The target was a thermostable hemolysin from Betaproteobacteria, possibly a single domain of the full protein. Its sequence was: MKIRVAKHGTALWNLAASAVQKKYQSAYEAQVEPNPENFVVAIDNDQNILACAGITFAERAPLFSEQYLEKPIELLTREIWQREYYRSDIAEIGNLISNDKNASVSIIKLVPLLAWCMGAKALLCTITPKVAGLLKACDIEFEPLCEADPSKVAGGARAWGSYYESRPITGLIHVANHRALFHSLTTSMDFIRSNHTSQLETMS

The binder was a nanobody (VHH), numbered sequentially along its chain rather than by an antibody scheme. Its starting sequence was: QVQLVESGGGLVQAEGSLRLSCLVSGDIDIYFIMGWYRQAPGKQREFVARIGDNGRIYYADSVRGRFTISKDNSKKTLYLQMGSLQPEDTAVYYCRLGDRRRYWGQGTQVTVSS

The predicted pose of the binder on its target:
Amino acid sequence: MKIRVAKHGTALWNLAASAVQKKYQSAYEAQVEPNPENFVVAIDNDQNILACAGITFAERAPLFSEQYLEKPIELLTREIWQREYYRSDIAEIGNLISNDKNASVSIIKLVPLLAWCMGAKALLCTITPKVAGLLKACDIEFEPLCEADPSKVAGGARAWGSYYESRPITGLIHVANHRALFHSLTTSMDFIRSNHTSQLETMS
Amino acid sequence: QVQLVESGGGLVQAEGSLRLSCLVSGDIDIYFIMGWYRQAPGKQREFVARIGDNGRIYYADSVRGRFTISKDNSKKTLYLQMGSLQPEDTAVYYCRLGDRRRYWGQGTQVTVSS
């Protein structure tokens, strides 16, 4: 299993986006249009998608999950954590899919670290109960903010099929407080060094 | 559904101690974070301390070493032991529970006289 970061518009990104569409169709009868800035992708030796999750920073446009919130996410980080974060410090993690339990755990553990390396201090997430269980099992704290209300979705929630029947929860992960996570993940995972890993050179 | 009731506030002299309690009632989800916040007159509400479902504890820099957060899951109660109190600690103290929604208590007044 290899972990790669796929920037929007690359072949691997398009493959991940298609995998998300297929998984949401089969799981929820949903017709989603994933558009994250980057995917973190777990692939097997045959280049099949085992799991992925999207990362999008809040700097250029409102985040999708901000629709569920009573105010912009940077105001909520100030209220909840006393932190004056810029929108460039905040990323949304979305479009998490998995076809493999071990890849699910790897993505859940790695995505917060990669987002932190990309400059995130806080992560906005809308998660199902299944994903909440995975976060807890991985010792990743989740600060709930609200239930994800389908009536808040611009253009309506019809495209999401049965997704909201799981009653997903929108909340925060405070990655700036998790220095030890970096050490634990780098000792428990194999990273593949290549010219493609140069996309990670801005992590520090 | 979910209710938070704070108690234990009052008037205390500088360098004194108080113990705040927050009783939680109602149905609670399997993953929640509990914490204390405070609001001094003319100021925004600020974070004091929180304890996560995994037992991990965080303090604001202004209270670290003086305040201790704890919980008793069997009593559904969150505590804040406040020591070495200063006039700057004067505020209304709020209990917070993060479940499917953010829940707040009504607040309890703490006044520290010089």

The site centred on a target strand running from E143 to E147, with a helix bearing K136 and an acidic loop bearing D139 and E141 nearby. All structures were computer models, and all effects on binding were predicted from them rather than measured. Each trial applied mutations to the best design so far, called the incumbent, and was compared with it.

## Trial 1: I33V+R100I

Binder I33, in CDR1, lay against target E143. Binder R100, in CDR3, formed a salt bridge and a backbone hydrogen bond with target E147 and also contacted R167 and I169. Predicted binding with I33V+R100I worsened, and the starting design was kept.

No reliable binding pose emerged. Valine shortened one side chain and isoleucine removed the other's charge, so either could have been responsible.

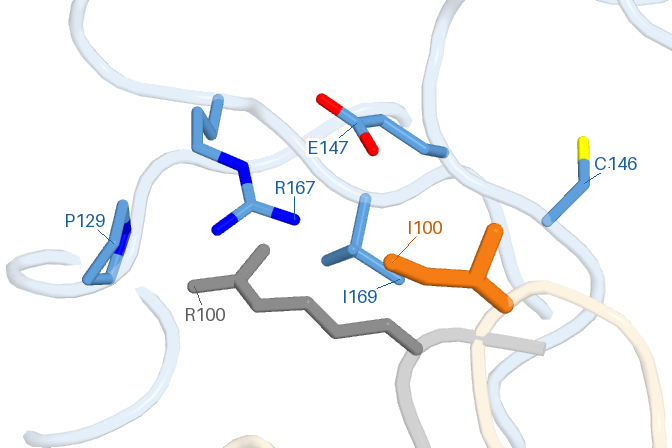
R100I is shown with the old side chain in gray, the new one in orange, and target P129, C146, E147, R167 and I169 in blue. Throughout, dashed lines are the polar contacts of just the one model drawn; the text goes by what most predictions agree on, which may be fewer bonds.

## Trial 2: Y58E+G98L

Binder Y58, in CDR2, rested on target E141 and hydrogen-bonded to it, while G98 in CDR3 only grazed target P144. In the models, Y58E+G98L seemed to hurt binding, and it was dropped.

The variant could not be placed with confidence. Glutamate beside target E141 probably introduced repulsion, although replacing a flexible glycine with leucine may also have strained CDR3.

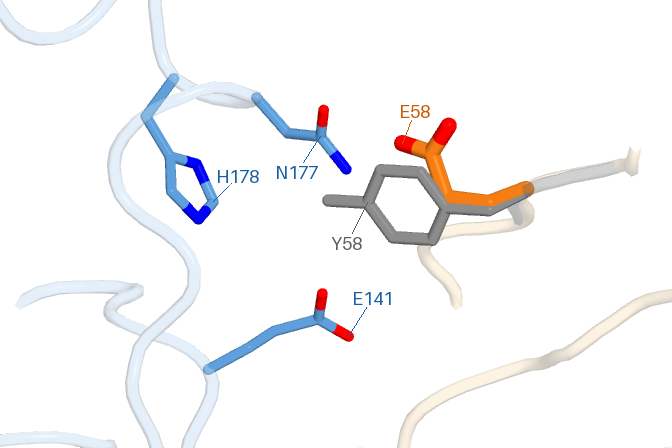
Y58E is overlaid on the earlier pose, near target E141, N177 and H178.

## Trial 3: I30Y+Y31K

In CDR1, I30 made a backbone hydrogen bond to target K136, and Y31 brushed target A132 and F142. The prediction for I30Y+Y31K was likely worse binding, so the incumbent stayed.

Its contacts were unresolved. A new lysine near target K136 may have been repelled, or the larger residue at binder position 30 may have disturbed the loop.

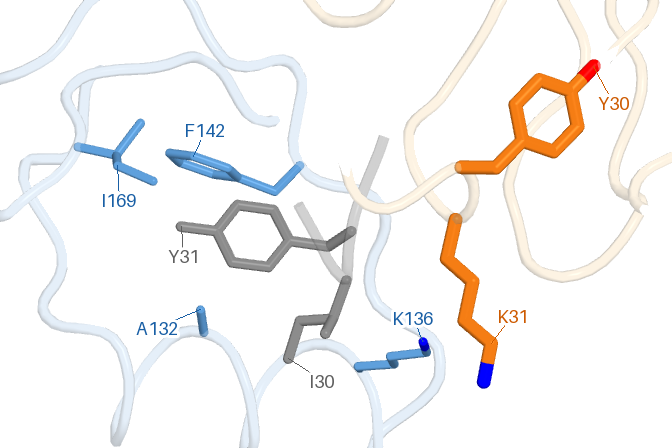
I30Y+Y31K is overlaid on the earlier pose, near target A132, K136, F142 and I169.

## Trial 4: Y31F+N54R

Y31F removed the hydroxyl from the binder ring that skirted target A132 and F142. N54R replaced a CDR2 residue that hydrogen-bonded to target D139. This variant was expected to bind more weakly than the incumbent and was discarded.

No dependable pose was available to explain the result. Arginine might have complemented target D139, but the positive charge of target K136 was also close.

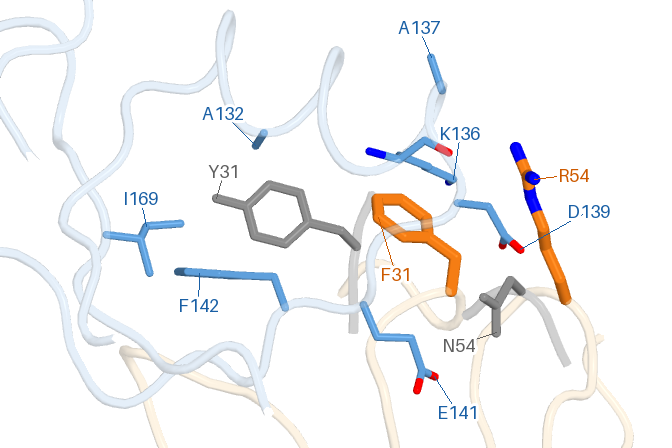
Y31F+N54R is overlaid on the earlier pose, with target residues including A132, K136, D139 and F142.

## Trial 5: I33F+N54K

These mutations replaced binder I33, which touched target E143, and binder N54, the hydrogen-bond partner of target D139. After I33F+N54K, the binder showed a predicted gain in affinity and became the incumbent.

F33 covered both target E143 and P144, while K54 lay along target K136 in place of the D139 bond. Elsewhere, binder Y31 gained a backbone hydrogen bond to target K136, and binder F32 gained packing against target I127 and A132. Framework Y37 lost its hydrogen bond to the backbone of target I80. Aromatic rings pack well against proline, so F33 may have seated CDR1 more snugly, but neither mutation was tested alone.

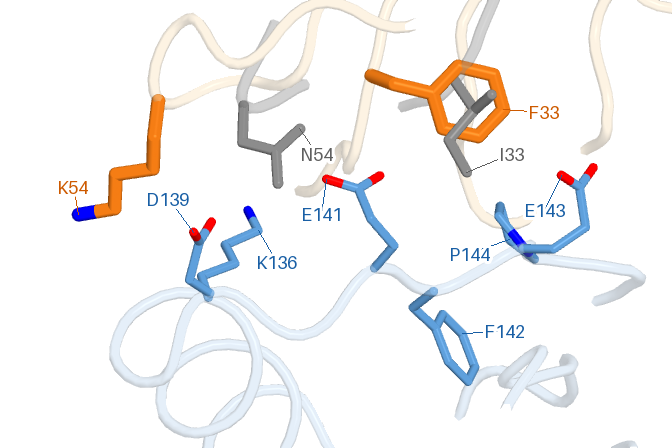
I33F+N54K is shown with target K136, D139, E141, F142, E143 and P144.

## Trial 6: F32Y+Y58E

Binder F32, in CDR1, sat among target I127, A132, K136, F142, P144 and I169, and binder Y58 still bonded to target E141. The computed verdict on F32Y+Y58E was a severely impaired binder, and it was not retained.

The modelling did not settle on a pose. Tyrosine probably pushed a hydroxyl into a largely nonpolar pocket, adding to the likely repulsion between binder E58 and target E141.

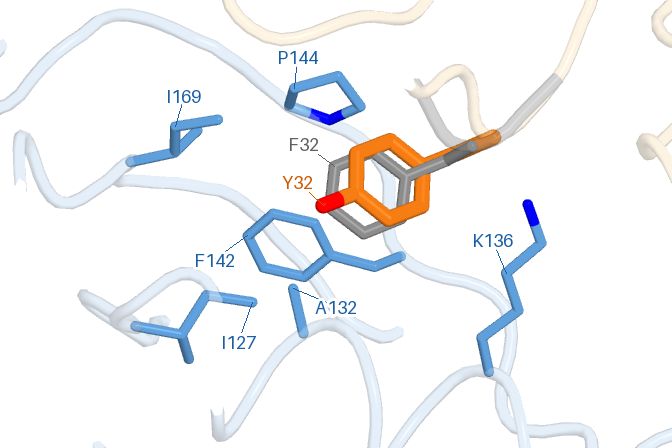
F32Y is shown with target I127, A132, K136, F142, P144 and I169.

## Trial 7: F32N+Y58E

Here the binder's pocket-filling F32 became a small, polar asparagine, and Y58, the partner of target E141, again became glutamate. Modelled binding with F32N+Y58E worsened, leaving the incumbent in place.

The nanobody shifted on the target. N32 made no persistent contact, and E58 hydrogen-bonded to target N177. Binder Y31 exchanged its backbone bond to target K136 for packing against A132 and P144, and binder Y37 regained its bond to target I80. This rearrangement may have partly compensated for the missing ring, since the predicted loss was smaller than with F32Y+Y58E.

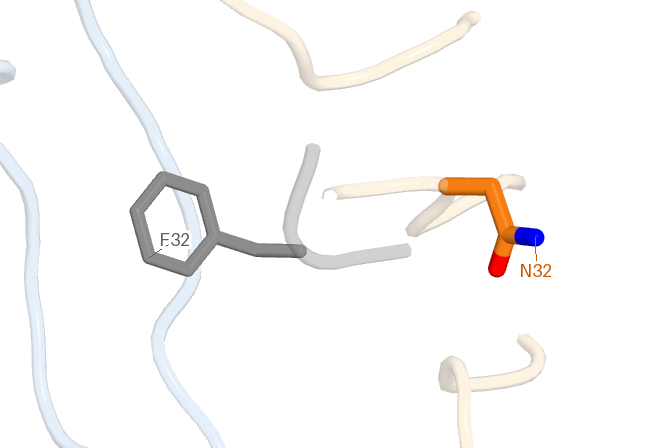
F32N is shown with the old binder overlaid on the new pose and no target residue near enough to draw.

## Trial 8: F32Y+R96K

Tyrosine again replaced binder F32 in the nonpolar pocket. R96, in CDR3, had formed a salt bridge with target E143 and a hydrogen bond to the P144 backbone. F32Y+R96K seemed to hurt predicted binding badly and was rejected.

No trustworthy complex resulted. Lysine kept the charge but lacked arginine's reach and multiple hydrogen-bonding nitrogens. The recurrence of a large loss with F32Y also cast suspicion on the added hydroxyl.

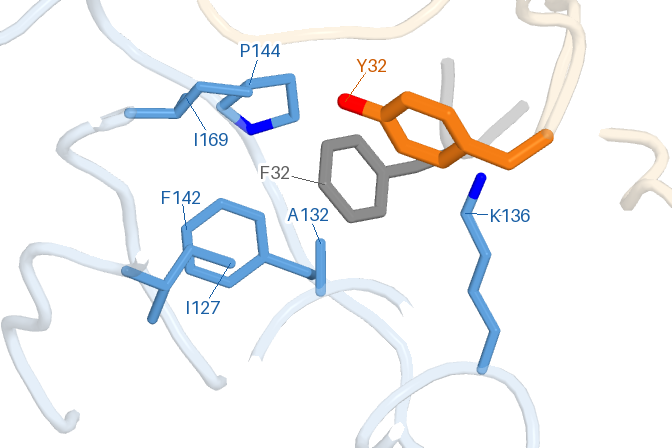
F32Y is overlaid on the earlier pose, among target I127, A132, K136, F142, P144 and I169.

## Trial 9: F32M+R56H

Methionine took the place of binder F32 in the pocket, and histidine replaced R56 in CDR2, which then only skimmed target D139 and E141. In short, F32M+R56H was predicted to bind much worse, and the incumbent stood.

The pose was uncertain. A flexible nonpolar chain may have been a poor substitute for a flat ring, while histidine would have removed most of a positive charge near the target's acidic loop.

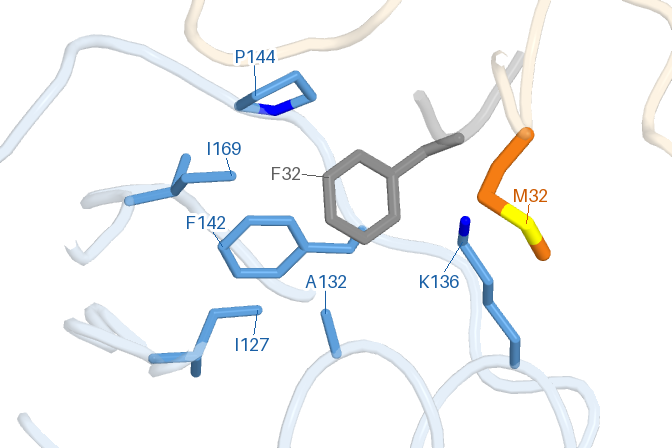
F32M is overlaid on the earlier pose, among target I127, A132, K136, F142, P144 and I169.

## Trial 10: F32N+R102V

F32N again removed the binder's ring from the pocket, and R102V shortened a CDR3 side chain that leaned on target L145. Binding was expected to be far weaker than the incumbent's, and the variant was set aside.

New contacts could not be assigned. Lost packing at two parts of the site was a plausible cause.

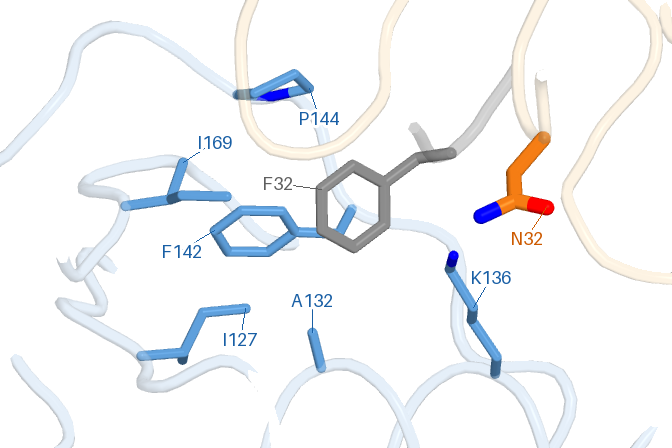
F32N is overlaid on the earlier pose, among target I127, A132, K136, F142, P144 and I169.

## Trial 11: F32V+R100I

Branched aliphatic residues replaced binder F32, in the pocket, and binder R100, which lay against target E147, R167 and I169 and bonded to the backbones of the first two. After F32V+R100I, the binder showed a large loss in computed affinity, and neither mutation was kept.

No clear pose was found. Valine was probably too small for the pocket, and isoleucine could not supply arginine's side-chain hydrogen bonds.

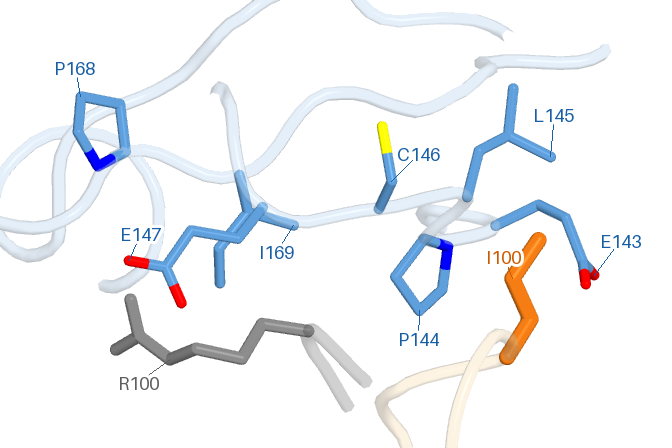
R100I is overlaid on the earlier pose, beside target E143 to E147, P168 and I169.

## Trial 12: I30V+R100P

In the incumbent, I30 touched target P129, and R100 paired its backbone with that of target E147. The predicted verdict on I30V+R100P was a greatly impaired binder, so the incumbent remained.

The models gave no reliable interface. Proline lacks a backbone NH and restricts loop shape, so it may have broken the pairing with the target strand. A contribution from I30V could not be excluded.

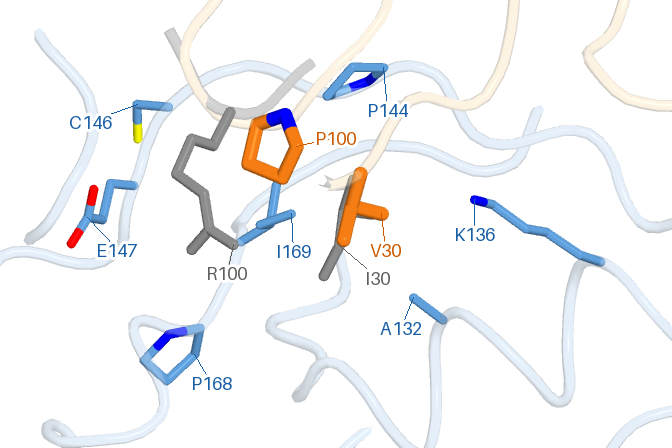
I30V+R100P is overlaid on the earlier pose, with target residues including A132, K136, E147 and I169.

## Trial 13: G52T+D99S

G52, in CDR2, had no lasting contact with the target, and D99, in CDR3, made only marginal contact with target P144. Predicted binding with G52T+D99S improved greatly, and both mutations were carried forward.

T52 just reached target E141, S99 lightly touched target P144 and I169, and binder F32 lost its packing against target I127. These small changes did not explain the gain. Threonine may have stiffened CDR2, or removing aspartate may have eased repulsion from the acidic target strand, but the two effects were not separated.

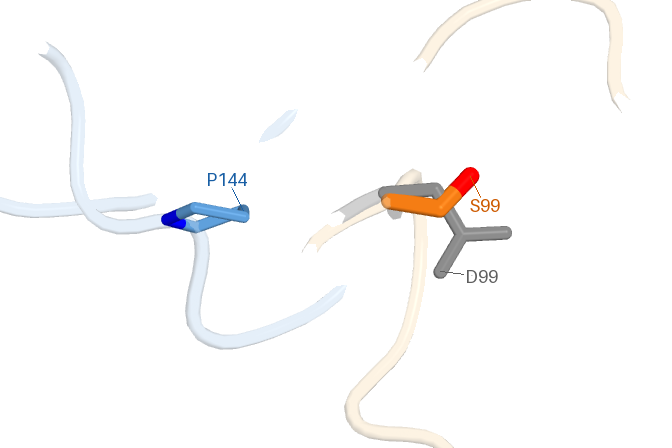
D99S is shown with target P144.

## Trial 14: D53E+R102Y

D53, in CDR2, packed against target K136 and formed a salt bridge with it, while binder R102 rested on target L145. D53E+R102Y seemed to hurt modelled binding and was not adopted.

E53 kept both interactions with target K136, and Y102 still lay on target L145, so the contacts offered no explanation. The extra flexibility of glutamate or the loss of positive charge near an acidic surface may have mattered.

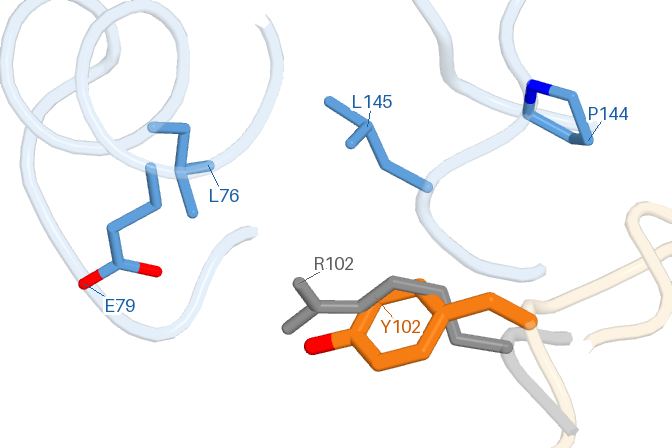
R102Y is shown with target L76, E79, P144 and L145.

## Trial 15: R56L+Y58F

In this incumbent, R56 formed salt bridges with target D139 and E141, and Y58 packed against and hydrogen-bonded to target E141. The R56L+Y58F variant was expected to bind far more weakly than the incumbent and was discarded.

It had no well-defined pose. Both mutations removed polar groups, which probably left the target's acidic loop without its partners.

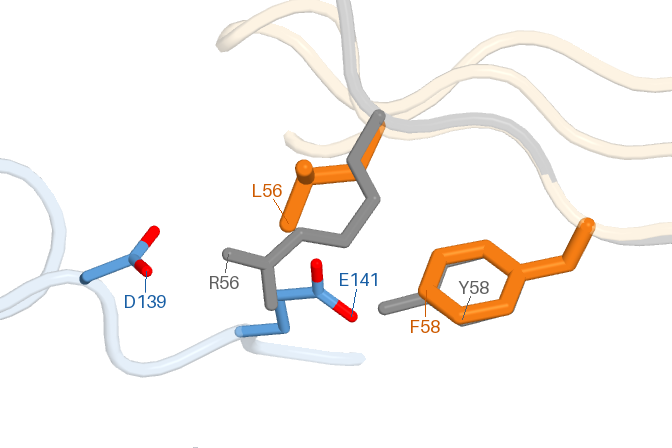
R56L+Y58F is overlaid on the earlier pose, beside target D139 and E141.

## The resulting design and the target's preferences

The best design overall came from trial 13. It carried I33F+G52T+N54K+D99S and was predicted to bind far better than the starting nanobody.

Its sequence was: QVQLVESGGGLVQAEGSLRLSCLVSGDIDIYFFMGWYRQAPGKQREFVARITDKGRIYYADSVRGRFTISKDNSKKTLYLQMGSLQPEDTAVYYCRLGSRRRYWGQGTQVTVSS

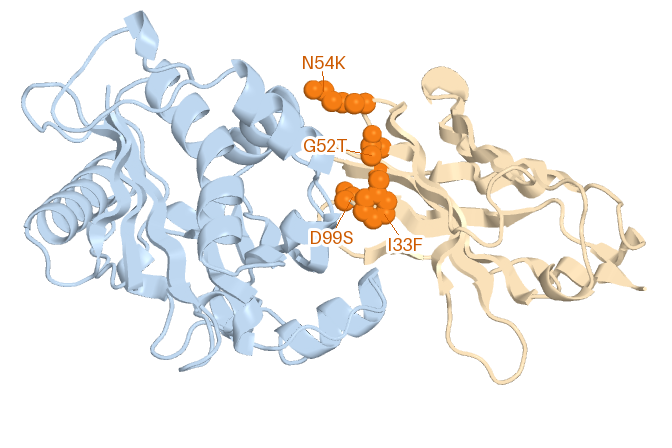
The whole final complex is shown with the target in pale blue, the binder in pale orange, and side chains that differ from the start as orange spheres.

The predictions favored an aromatic centre in CDR1. Binder F32 occupied the pocket formed by target A132, K136, F142, P144 and I169, and binder F33 covered target E143 and P144. Around it, they favored complementary charges and hydrogen bonds. In CDR2, D53 paired with target K136, K54 with that residue's backbone, R56 with target D139 and E141, and Y58 with target E141. Binder R50 and R96 formed salt bridges with target E143. Further along CDR3, R100 bonded to the backbone of target E147, R101 met its charge, and R102 lay on target L145. Threonine at binder position 52 and serine at 99 were favored as a pair despite little direct contact.

Because mutations always came in pairs, conclusions about single positions remained inferences. With that caveat, the predictions favored keeping binder F32 over tyrosine, asparagine, methionine or valine, and R100 over isoleucine or proline. They also argued against placing an acid opposite target E141 or stripping the polar groups from binder positions 56 and 58.